# Interface replacements in a nanobody designed against glutaredoxin

The target was glutaredoxin from Actinomycetes.

Target sequence: MAEGVRGAVLVTLSDREDAEELAEQLLEQGYEPCLVHRDMLAGEDDAEDVDWVIEVHTGPHGGPAVFDEPHLAALAEDYGGFAAAE

Starting nanobody (numbered sequentially, not by an antibody scheme): QVQLQESGGGLVQPGGSLRLSCAASGFDIGSYLLRWYRQAPGEEREFVAFIGLSGGTTNYADSVKGRFTISRDNGKNTLYLQMNSLKPEDTAVYFCVAKDGRGERSWGQGTQVTVSS

Modelled complex:
């Protein structure tokens, strides 16, 4: 998983509803977002301040999502979160 | 204290337009996610529109897309909703909502919009 995930962009938000909304927008834009409730092992079970991560591996162009990182980062920042390339 | 006050609602004929305003006091809307919701009698509160921190990202419910435009003027500390081509189905109390970075939501009191001939 870690070694094989290149060219992806992870968009992190703190609110589930915001993350679901943004993921839906990404679907409409032609991405294939995968919304994951982030857990550093301990956080997923009972953490009050857990993150919601939208994993984006490919863009609507068919290539790696990292080519769209400026666009994805702008969306993330407008929702109060951030984007990171992997 | 954070306060939001909507205005601009009223009675309008189908096909008409209204512009709602949401004036904020006690905080600077520049750091807040802003949304409009609406609620018709006997129904659940429904998402209408979202505008991001910079104003560069907007999102709309399918039922209003192309007819409503959300905007923010951080200098006037005010959120707007321009509603065009109004339909009877748009009749509802409209609420503005500000959400901070901790996830806390602050709701306005609402303004009534009635679309009827």
């Amino acid at each position: 998983m870690a070694e094989g995930v290149r060219g992806a962009v992870l968009v992190t938000l703190s609110d589930r509803e915001d993350a679901e909304e943004l993921a839906e927008q990404l679907l409409e834009q032609g991405y294939e977002p995968c919304l994951v409730h982030r857990d550093m092992l301990a956080g997923e079970d009972d953490a009050e301040d857990v993150d919601w991560v939208i994993e984006v591996h490919t863009g609507p162009h068919g290539g790696p999502a990292v080519f769209d990182e400026p666009h994805l980062a702008a969306l993330a920042e407008d929702y109060g979160g951030f984007a990171a390339a992997e | 204290q954070v306060q939001l006050q909507e205005s601009g609602g009223g009675l309008v004929q189908p096909g008409g337009s209204l512009r709602l305003s949401c004036a904020a006091s006690g905080f600077d809307i520049g750091s807040y996610l802003l949304r409009w919701y609406r609620q018709a009698p006997g129904e659940e509160r429904e998402f209408v529109a979202f505008i991001g921190l910079s104003g560069g990202t907007t999102n709309y419910a399918d039922s209003v897309k192309g007819r409503f435009t959300i905007s923010r003027d951080n200098g006037k500390n005010t959120l707007y909703l321009q509603m065009n081509s109004l339909k009877p189905e748009d009749t509802a109390v409209y609420f503005c909502v500000a959400k901070d970075g901790r996830g806390e939501r602050s709701w306005g009191q609402g303004t009534q919009v009635t679309v009827s001939s």

All structures and effects on binding described here were computed by a prediction model, and none was measured in a laboratory.

## Step 1: L53→W/R105→K

The pair L53→W/R105→K was predicted to weaken binding relative to the starting design. L53, in the binder's CDR2, had hydrogen-bonded through its backbone to target D78, while R105 in CDR3 had formed a salt bridge with target E17. The variant could not be placed reliably on the target, so its contacts were unknown. Tryptophan adds bulk and lysine keeps the charge with a shorter reach, and either change could have been responsible. The starting design remained the current lead.

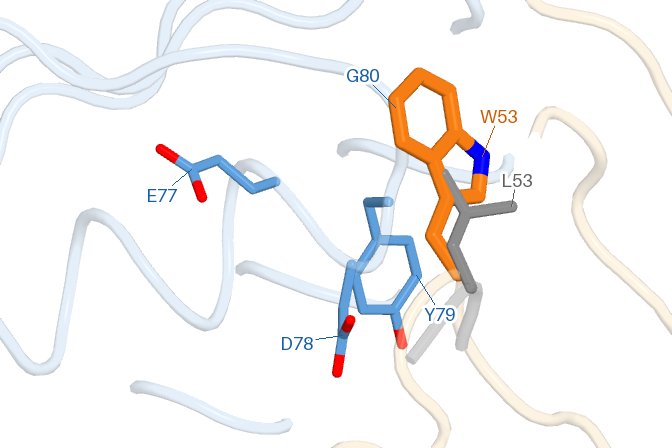
L53→W beside target E77, D78, Y79 and G80, with the old side chain in gray, the new one in orange and target residues in blue. Each close-up shows one of several predicted models, with close polar atoms joined by dashes; the discussion ignores those that don't recur across predictions.

## Step 2: R35→T/S54→Y

Predicted binding weakened with R35→T/S54→Y, and the pair was dropped. In the current lead, R35 of CDR1 formed salt bridges with target D18 and E21, and S54 of CDR2 hydrogen-bonded to target D78. No dependable complex emerged for the variant. A short, neutral threonine cannot form those salt bridges, and tyrosine holds its hydroxyl much farther out than serine does, so both replacements were plausible causes.

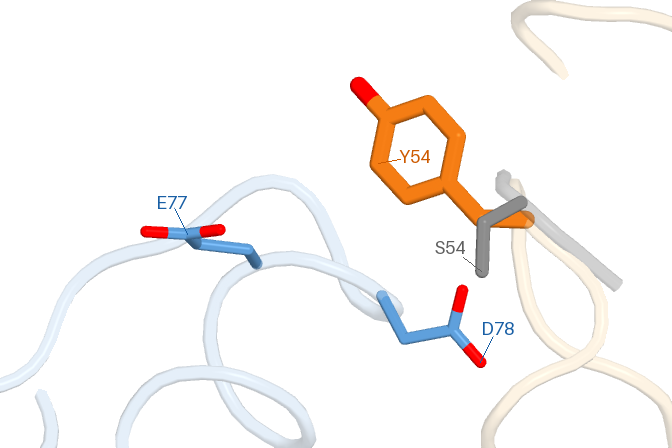
S54→Y shown with target E77 and D78.

## Step 3: L33→Y

On its own, L33→Y in CDR1 was predicted to weaken binding. The leucine had rested against the ring of target Y79, but with tyrosine the binder's position became uncertain. The larger, more polar side chain was apparently not accommodated in the starting sequence, although there were no contacts to show why. The current lead was unchanged.

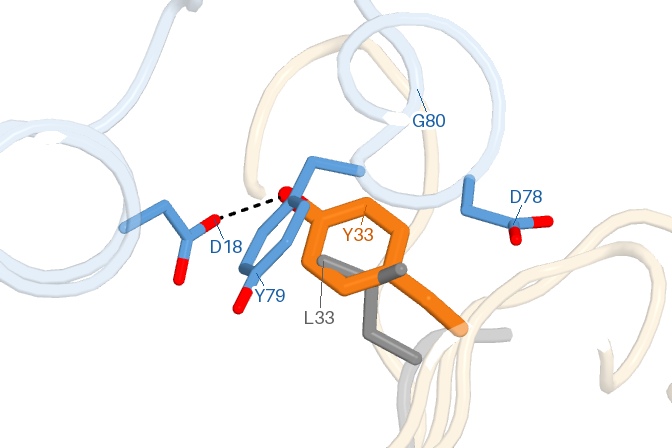
L33→Y among target D18, D78, Y79 and G80.

## Step 4: N59→Y

N59→Y, in CDR2, was predicted to strengthen binding, and this variant became the current lead. Asparagine had hydrogen-bonded to target E21 and touched Q25. Tyrosine gave up that bond but lay along target E21, Q25 and E28, on successive turns of a helix, and hydrogen-bonded to E28. Binder K99 also gained packing against target D18. The benefit probably came from a ring long enough to cover this helix face while still offering a hydroxyl to a carboxylate.

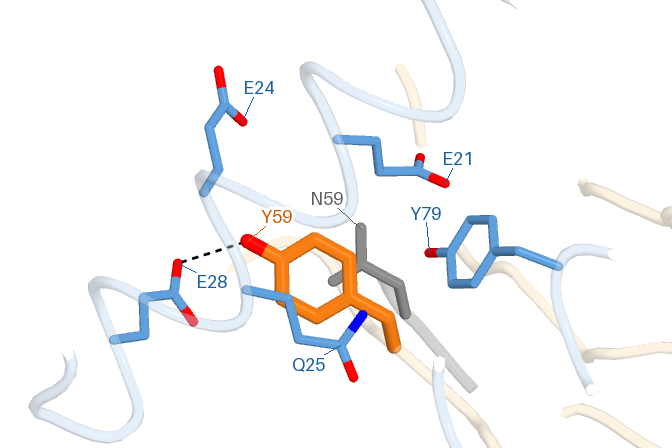
N59→Y with target E21, E24, Q25, E28 and Y79.

## Step 5: F50→S/T57→V

Two CDR2 replacements, F50→S/T57→V, weakened predicted binding and were not kept. Binder position 50 exchanged its packing against target Y79 for a hydrogen bond to target E21. V57 preserved threonine's packing against target L75 and D78 and its backbone hydrogen bond, but had no hydroxyl for the side-chain bond to D78. Binder K99 also lost its packing against target D18. The new polar contact apparently did not repay these losses, whose separate costs were unknown.

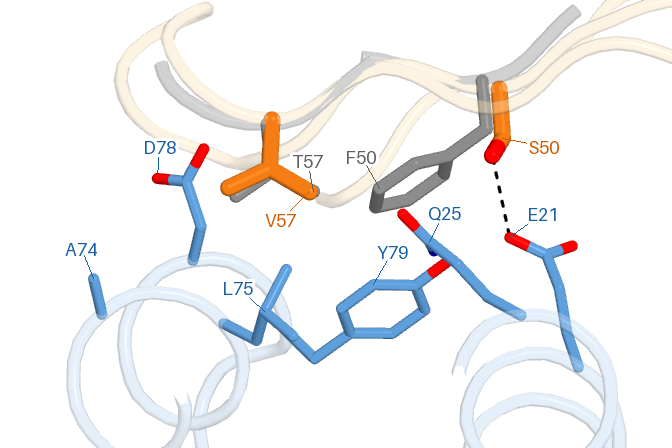
F50→S/T57→V with target E21, Q25, L75, D78 and Y79.

## Step 6: L33→R/T57→F

L33→R/T57→F was predicted to weaken binding greatly, so the current lead stood. Binder L33 had contacted target Y79, and binder T57 had sat against target L75 and D78, hydrogen-bonding to the latter. The variant had no trustworthy bound arrangement. Arginine put a charge where a nonpolar contact had been, while phenylalanine removed a hydroxyl and may have been too large for its site.

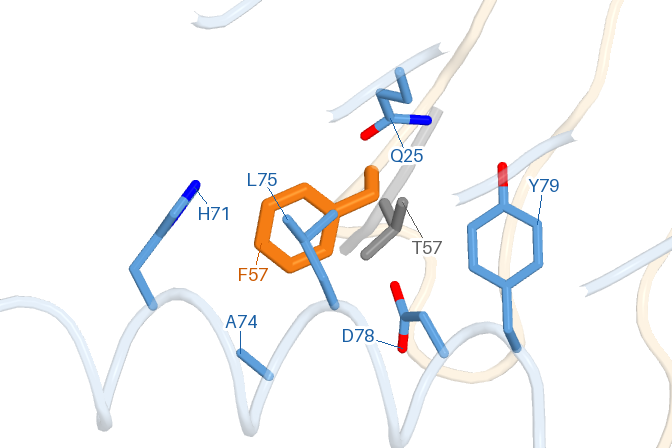
T57→F near target Q25, H71, A74, L75, D78 and Y79.

## Step 7: L33→Y/L53→I

Together, L33→Y/L53→I strengthened predicted binding, and both replacements were carried forward. Binder Y33 kept the contact with target Y79 and also reached target D18, packing against it and forming a hydrogen bond. Binder I53 made the same backbone bonds and packing with target D78 as leucine had, while binder G56 lost its backbone bond to that residue.

The visible gains were at Y33, yet the same replacement had been unfavorable in step 3. Its value therefore seemed to depend on I53, on the Y59 acquired in between, or on both.

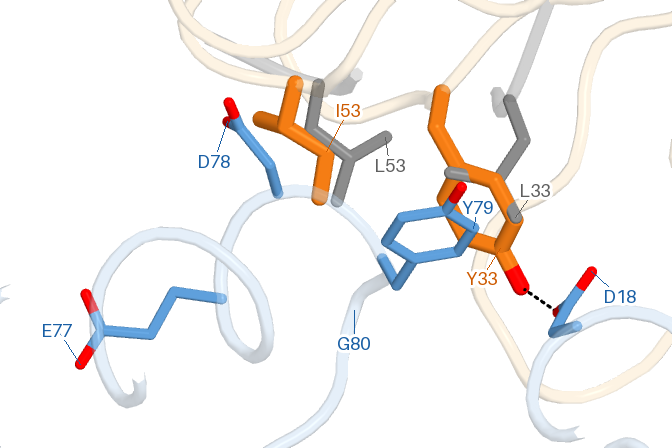
L33→Y/L53→I with target D18, E77, D78, Y79 and G80.

## Step 8: F50→M/Y59→L

Binding was predicted to weaken sharply with F50→M/Y59→L, and the pair was discarded. Binder M50 still lay against target Y79, as phenylalanine had. Binder L59 retained contact with target E21 and Q25 but lost both the packing and the hydrogen bond at E28. The backbone bond from binder G56 to target D78 returned without making up the difference. The contacts pointed to the shorter reach at position 59, though a cost from losing the ring at 50 could not be excluded.

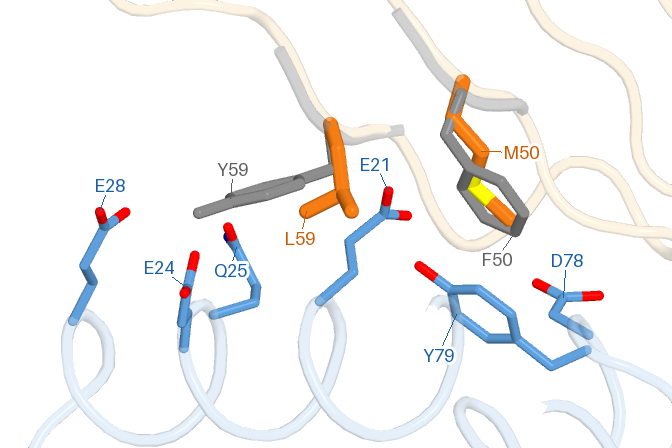
F50→M/Y59→L with target E21, Q25, E28 and Y79.

## Step 9: F50→W

The single replacement F50→W greatly weakened predicted binding and was not adopted. Phenylalanine had fitted against target Y79, whereas the tryptophan variant found no well-defined position on the target. Being aromatic was evidently not enough here, and the larger indole may have crowded the space between CDR2 and the target.

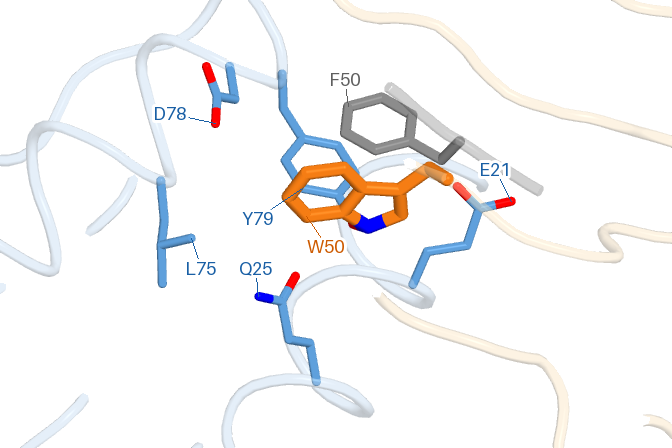
F50→W among target E21, Q25, L75, D78 and Y79.

## Step 10: F50→P/S54→R

With F50→P/S54→R, modelled binding was much weaker, and the current lead was retained. The pair removed the ring that met target Y79 and the hydroxyl that bonded to target D78, and the resulting complex was too uncertain to interpret. Proline may have distorted the strand leading into the CDR2 loop. Arginine could in principle pair with nearby target acids, but any such benefit was not apparent in this combination.

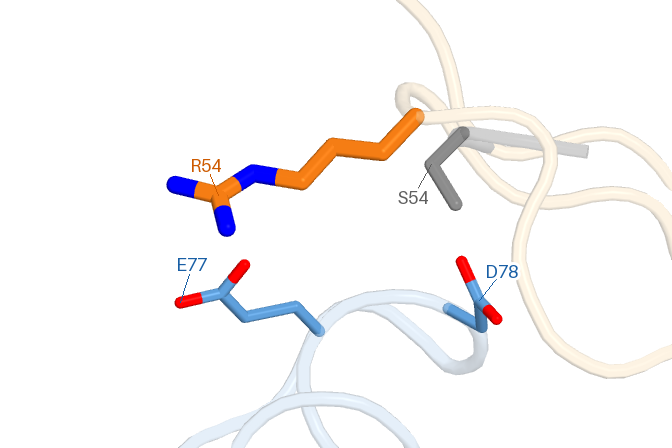
S54→R beside target E77 and D78.

## Step 11: Y33→I

Y33→I was predicted to weaken binding by a wide margin, so tyrosine stayed. Isoleucine still touched target Y79 but lost the hydrogen bond and packing with target D18. Elsewhere, binder G101 lost a backbone hydrogen bond to target S14, and binder G56 regained one to target D78. Because this step isolated position 33, it showed that tyrosine mattered in the current lead, probably by spanning target D18 and Y79.

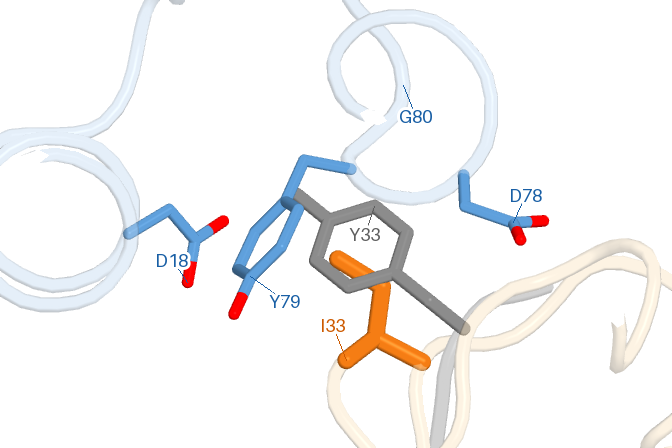
Y33→I with target D18, D78, Y79 and G80.

## Step 12: K99→N

In CDR3, K99→N weakened predicted binding and was set aside. Lysine had formed salt bridges with target D15 and D18, whereas the shorter, neutral asparagine only grazed D15. Binder R105 picked up a salt bridge with target D18, which apparently did not compensate in full. This acidic patch seemed to favor a long, positively charged side chain at position 99.

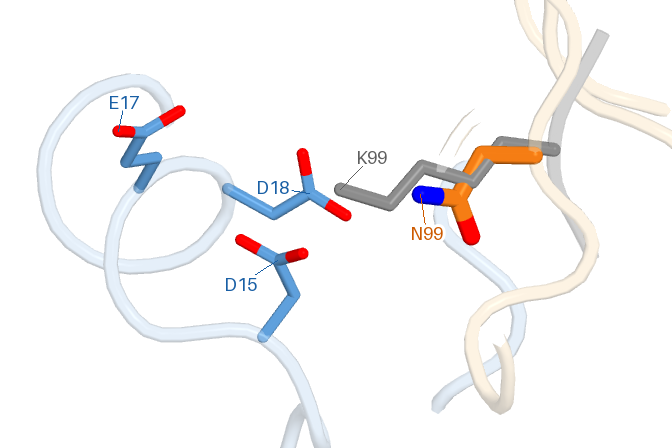
K99→N near target D15, E17 and D18.

## Step 13: G56→A/G103→N

G56→A/G103→N was predicted to strengthen binding, and the variant took over as the current lead. The contacts did not explain the gain. Position 56 in CDR2 only brushed target D78 before and after, and position 103 in CDR3 had no consistent contact with the target in either form. Replacing glycines can restrict a loop's flexibility and favor its bound shape, but that remained a conjecture, and neither replacement was tried alone.

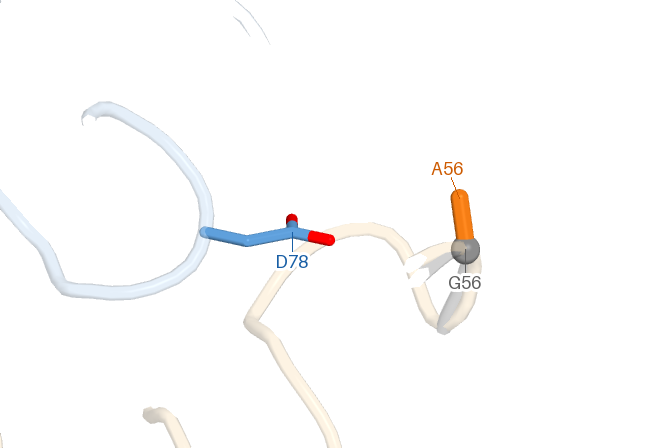
G56→A beside target D78.

## Step 14: S54→D/T58→F

Predicted binding weakened steeply with S54→D/T58→F, and neither CDR2 replacement was kept. Serine had hydrogen-bonded to target D78, while threonine had made only marginal contact with target Q25. The variant's placement was unreliable. Aspartate would have brought a negative charge next to the D78 carboxylate, making repulsion a reasonable explanation, though the added bulk at position 58 may also have contributed.

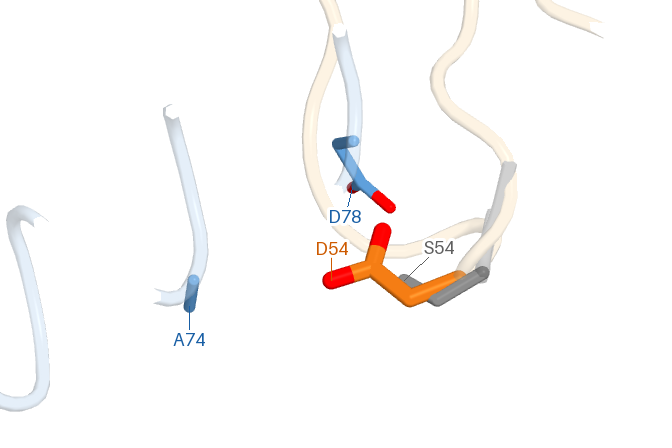
S54→D with target A74 and D78, the variant superimposed on the earlier design's pose.

## Step 15: R35→T/I53→S

R35→T/I53→S was predicted to weaken binding severely, leaving the current lead in place. Binder R35 had paired with target D18 and E21, and binder I53 had combined backbone hydrogen bonds with packing at target D78. No credible complex was obtained. Serine could in principle keep the backbone bonds but offers little packing surface. As in step 2, loss of the arginine's charge was a likely factor, but a second replacement again prevented a firm assignment.

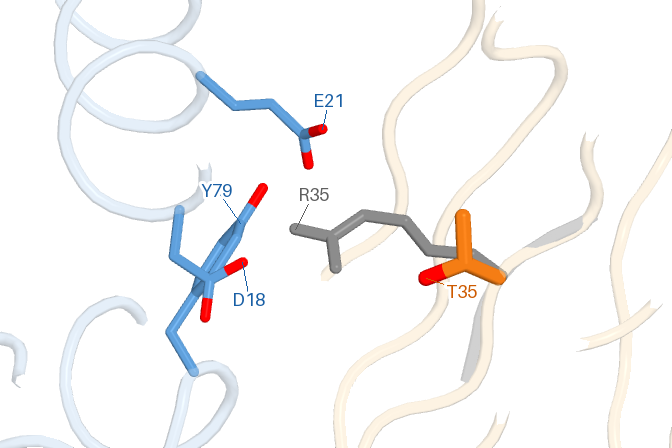
R35→T with target D18, E21 and Y79, the variant overlaid on the earlier design's pose.

## Step 16: F50→R/G52→Y

A large predicted weakening of binding followed F50→R/G52→Y, and the pair was rejected. In the current lead, F50 leaned on target Y79 and G52 lightly touched target D78. The variant did not settle into a clear binding position. Arginine would have placed a charge at an aromatic contact, and tyrosine would have needed room where CDR2 previously had no side chain.

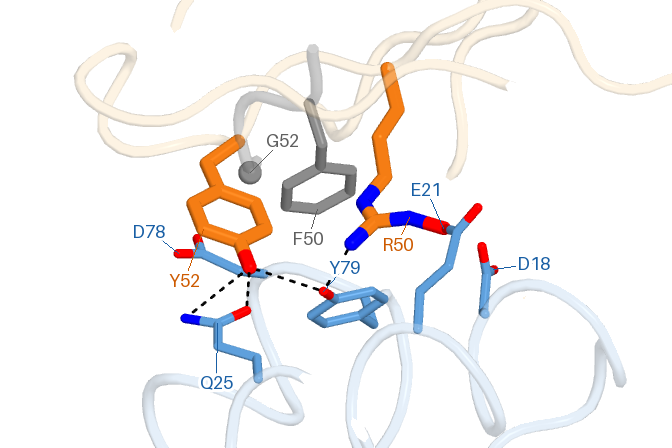
F50→R/G52→Y among target D18, E21, Q25, D78 and Y79.

## Step 17: I53→Y/S54→K

I53→Y/S54→K weakened predicted binding substantially and was not carried forward. Binder Y53 kept the backbone bonds and packing at target D78 and added contact with target G80. Binder K54 kept its backbone bond to D78 and gained a salt bridge with target E77, but serine's side-chain hydrogen bond to D78 was gone. That bond may have been worth more than a salt bridge from a flexible lysine, although the contacts alone did not account for so large a drop.

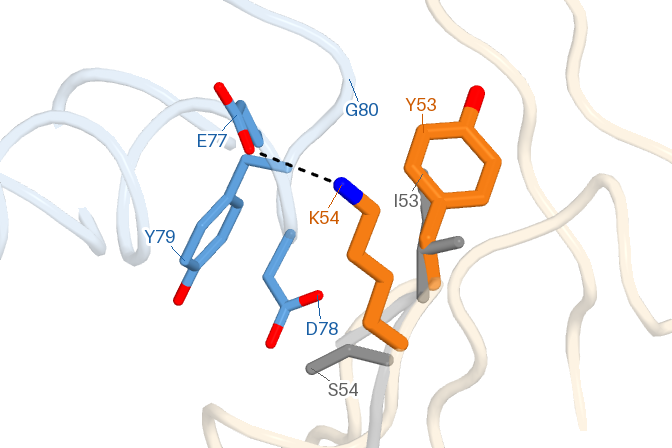
I53→Y/S54→K with target E77, D78, Y79 and G80.

## Step 18: G52→Y

By itself, G52→Y was predicted to weaken binding greatly, and glycine was retained. It had made only a glancing contact with target D78, yet the tyrosine variant could not be positioned with any certainty. Glycine's small size probably let CDR2 approach closely enough for its neighbors to hydrogen-bond to D78. This replacement could also have been sufficient for the loss in step 16, which left the effect of F50→R unresolved.

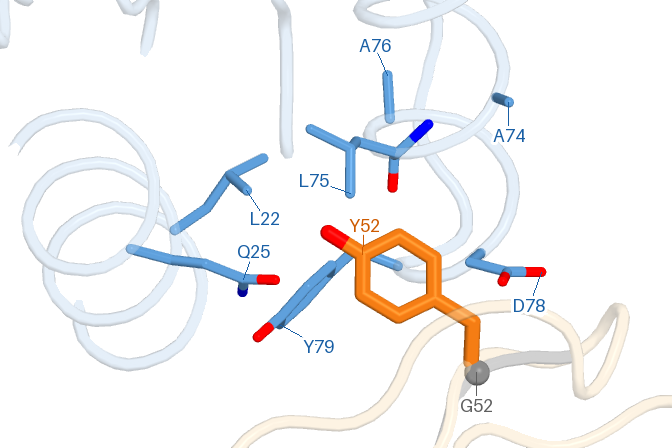
G52→Y with target L22, Q25, L75, D78 and Y79, the variant placed on the earlier design's pose.

## The resulting design: L33→Y/L53→I/G56→A/N59→Y/G103→N

The best design overall was the lead from step 13, which also carried the replacements from steps 4 and 7. It was predicted to bind far more strongly than the starting nanobody, and its interface was modelled with confidence.

Final sequence: QVQLQESGGGLVQPGGSLRLSCAASGFDIGSYYLRWYRQAPGEEREFVAFIGISGATTYYADSVKGRFTISRDNGKNTLYLQMNSLKPEDTAVYFCVAKDGRNERSWGQGTQVTVSS

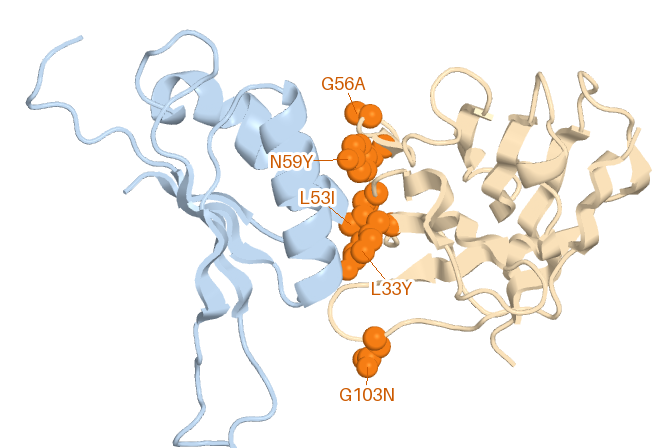
The whole final complex, with the target in pale blue, the binder in pale orange and side chains that differ from the start as orange spheres.

## What the predictions favored against this target

The site was strongly acidic, and the predictions favored positive charges placed where they could reach its carboxylates. Binder R35 paired with target D18 and E21, and binder K99 with target D15 and D18. In the final complex, binder R102 also formed salt bridges with target D49 and D51, and framework K65 with target E28, which lay near the like charge of binder D62. Of these positions, only 99 was tested alone.

Aromatic side chains carried much of the packing. Tyrosine was favored at binder position 59, along target E21, Q25 and E28, and at position 33, across target D18 and Y79, the latter in designs that also had I53 and Y59. Each combined ring contact with a hydrogen bond to an acid. Binder F47 lay against target E21 and F50 against target Y79, and no variant that replaced F50 improved on the lead.

Around target D78, the predictions favored a compact CDR2: glycine at 52, isoleucine with its backbone bonds at 53, and small hydroxyl side chains at 54 and 57. Binder A56 and N103 were favored as a pair, for reasons the contacts did not reveal.

The clearest things to avoid were a bulky ring at binder position 52, tryptophan at 50, and giving up the tyrosine at 33 or the charge at 99. Paired replacements also argued, less directly, against removing R35 or Y59 and against large or charged residues at 54, even positive ones that complemented the target's charge.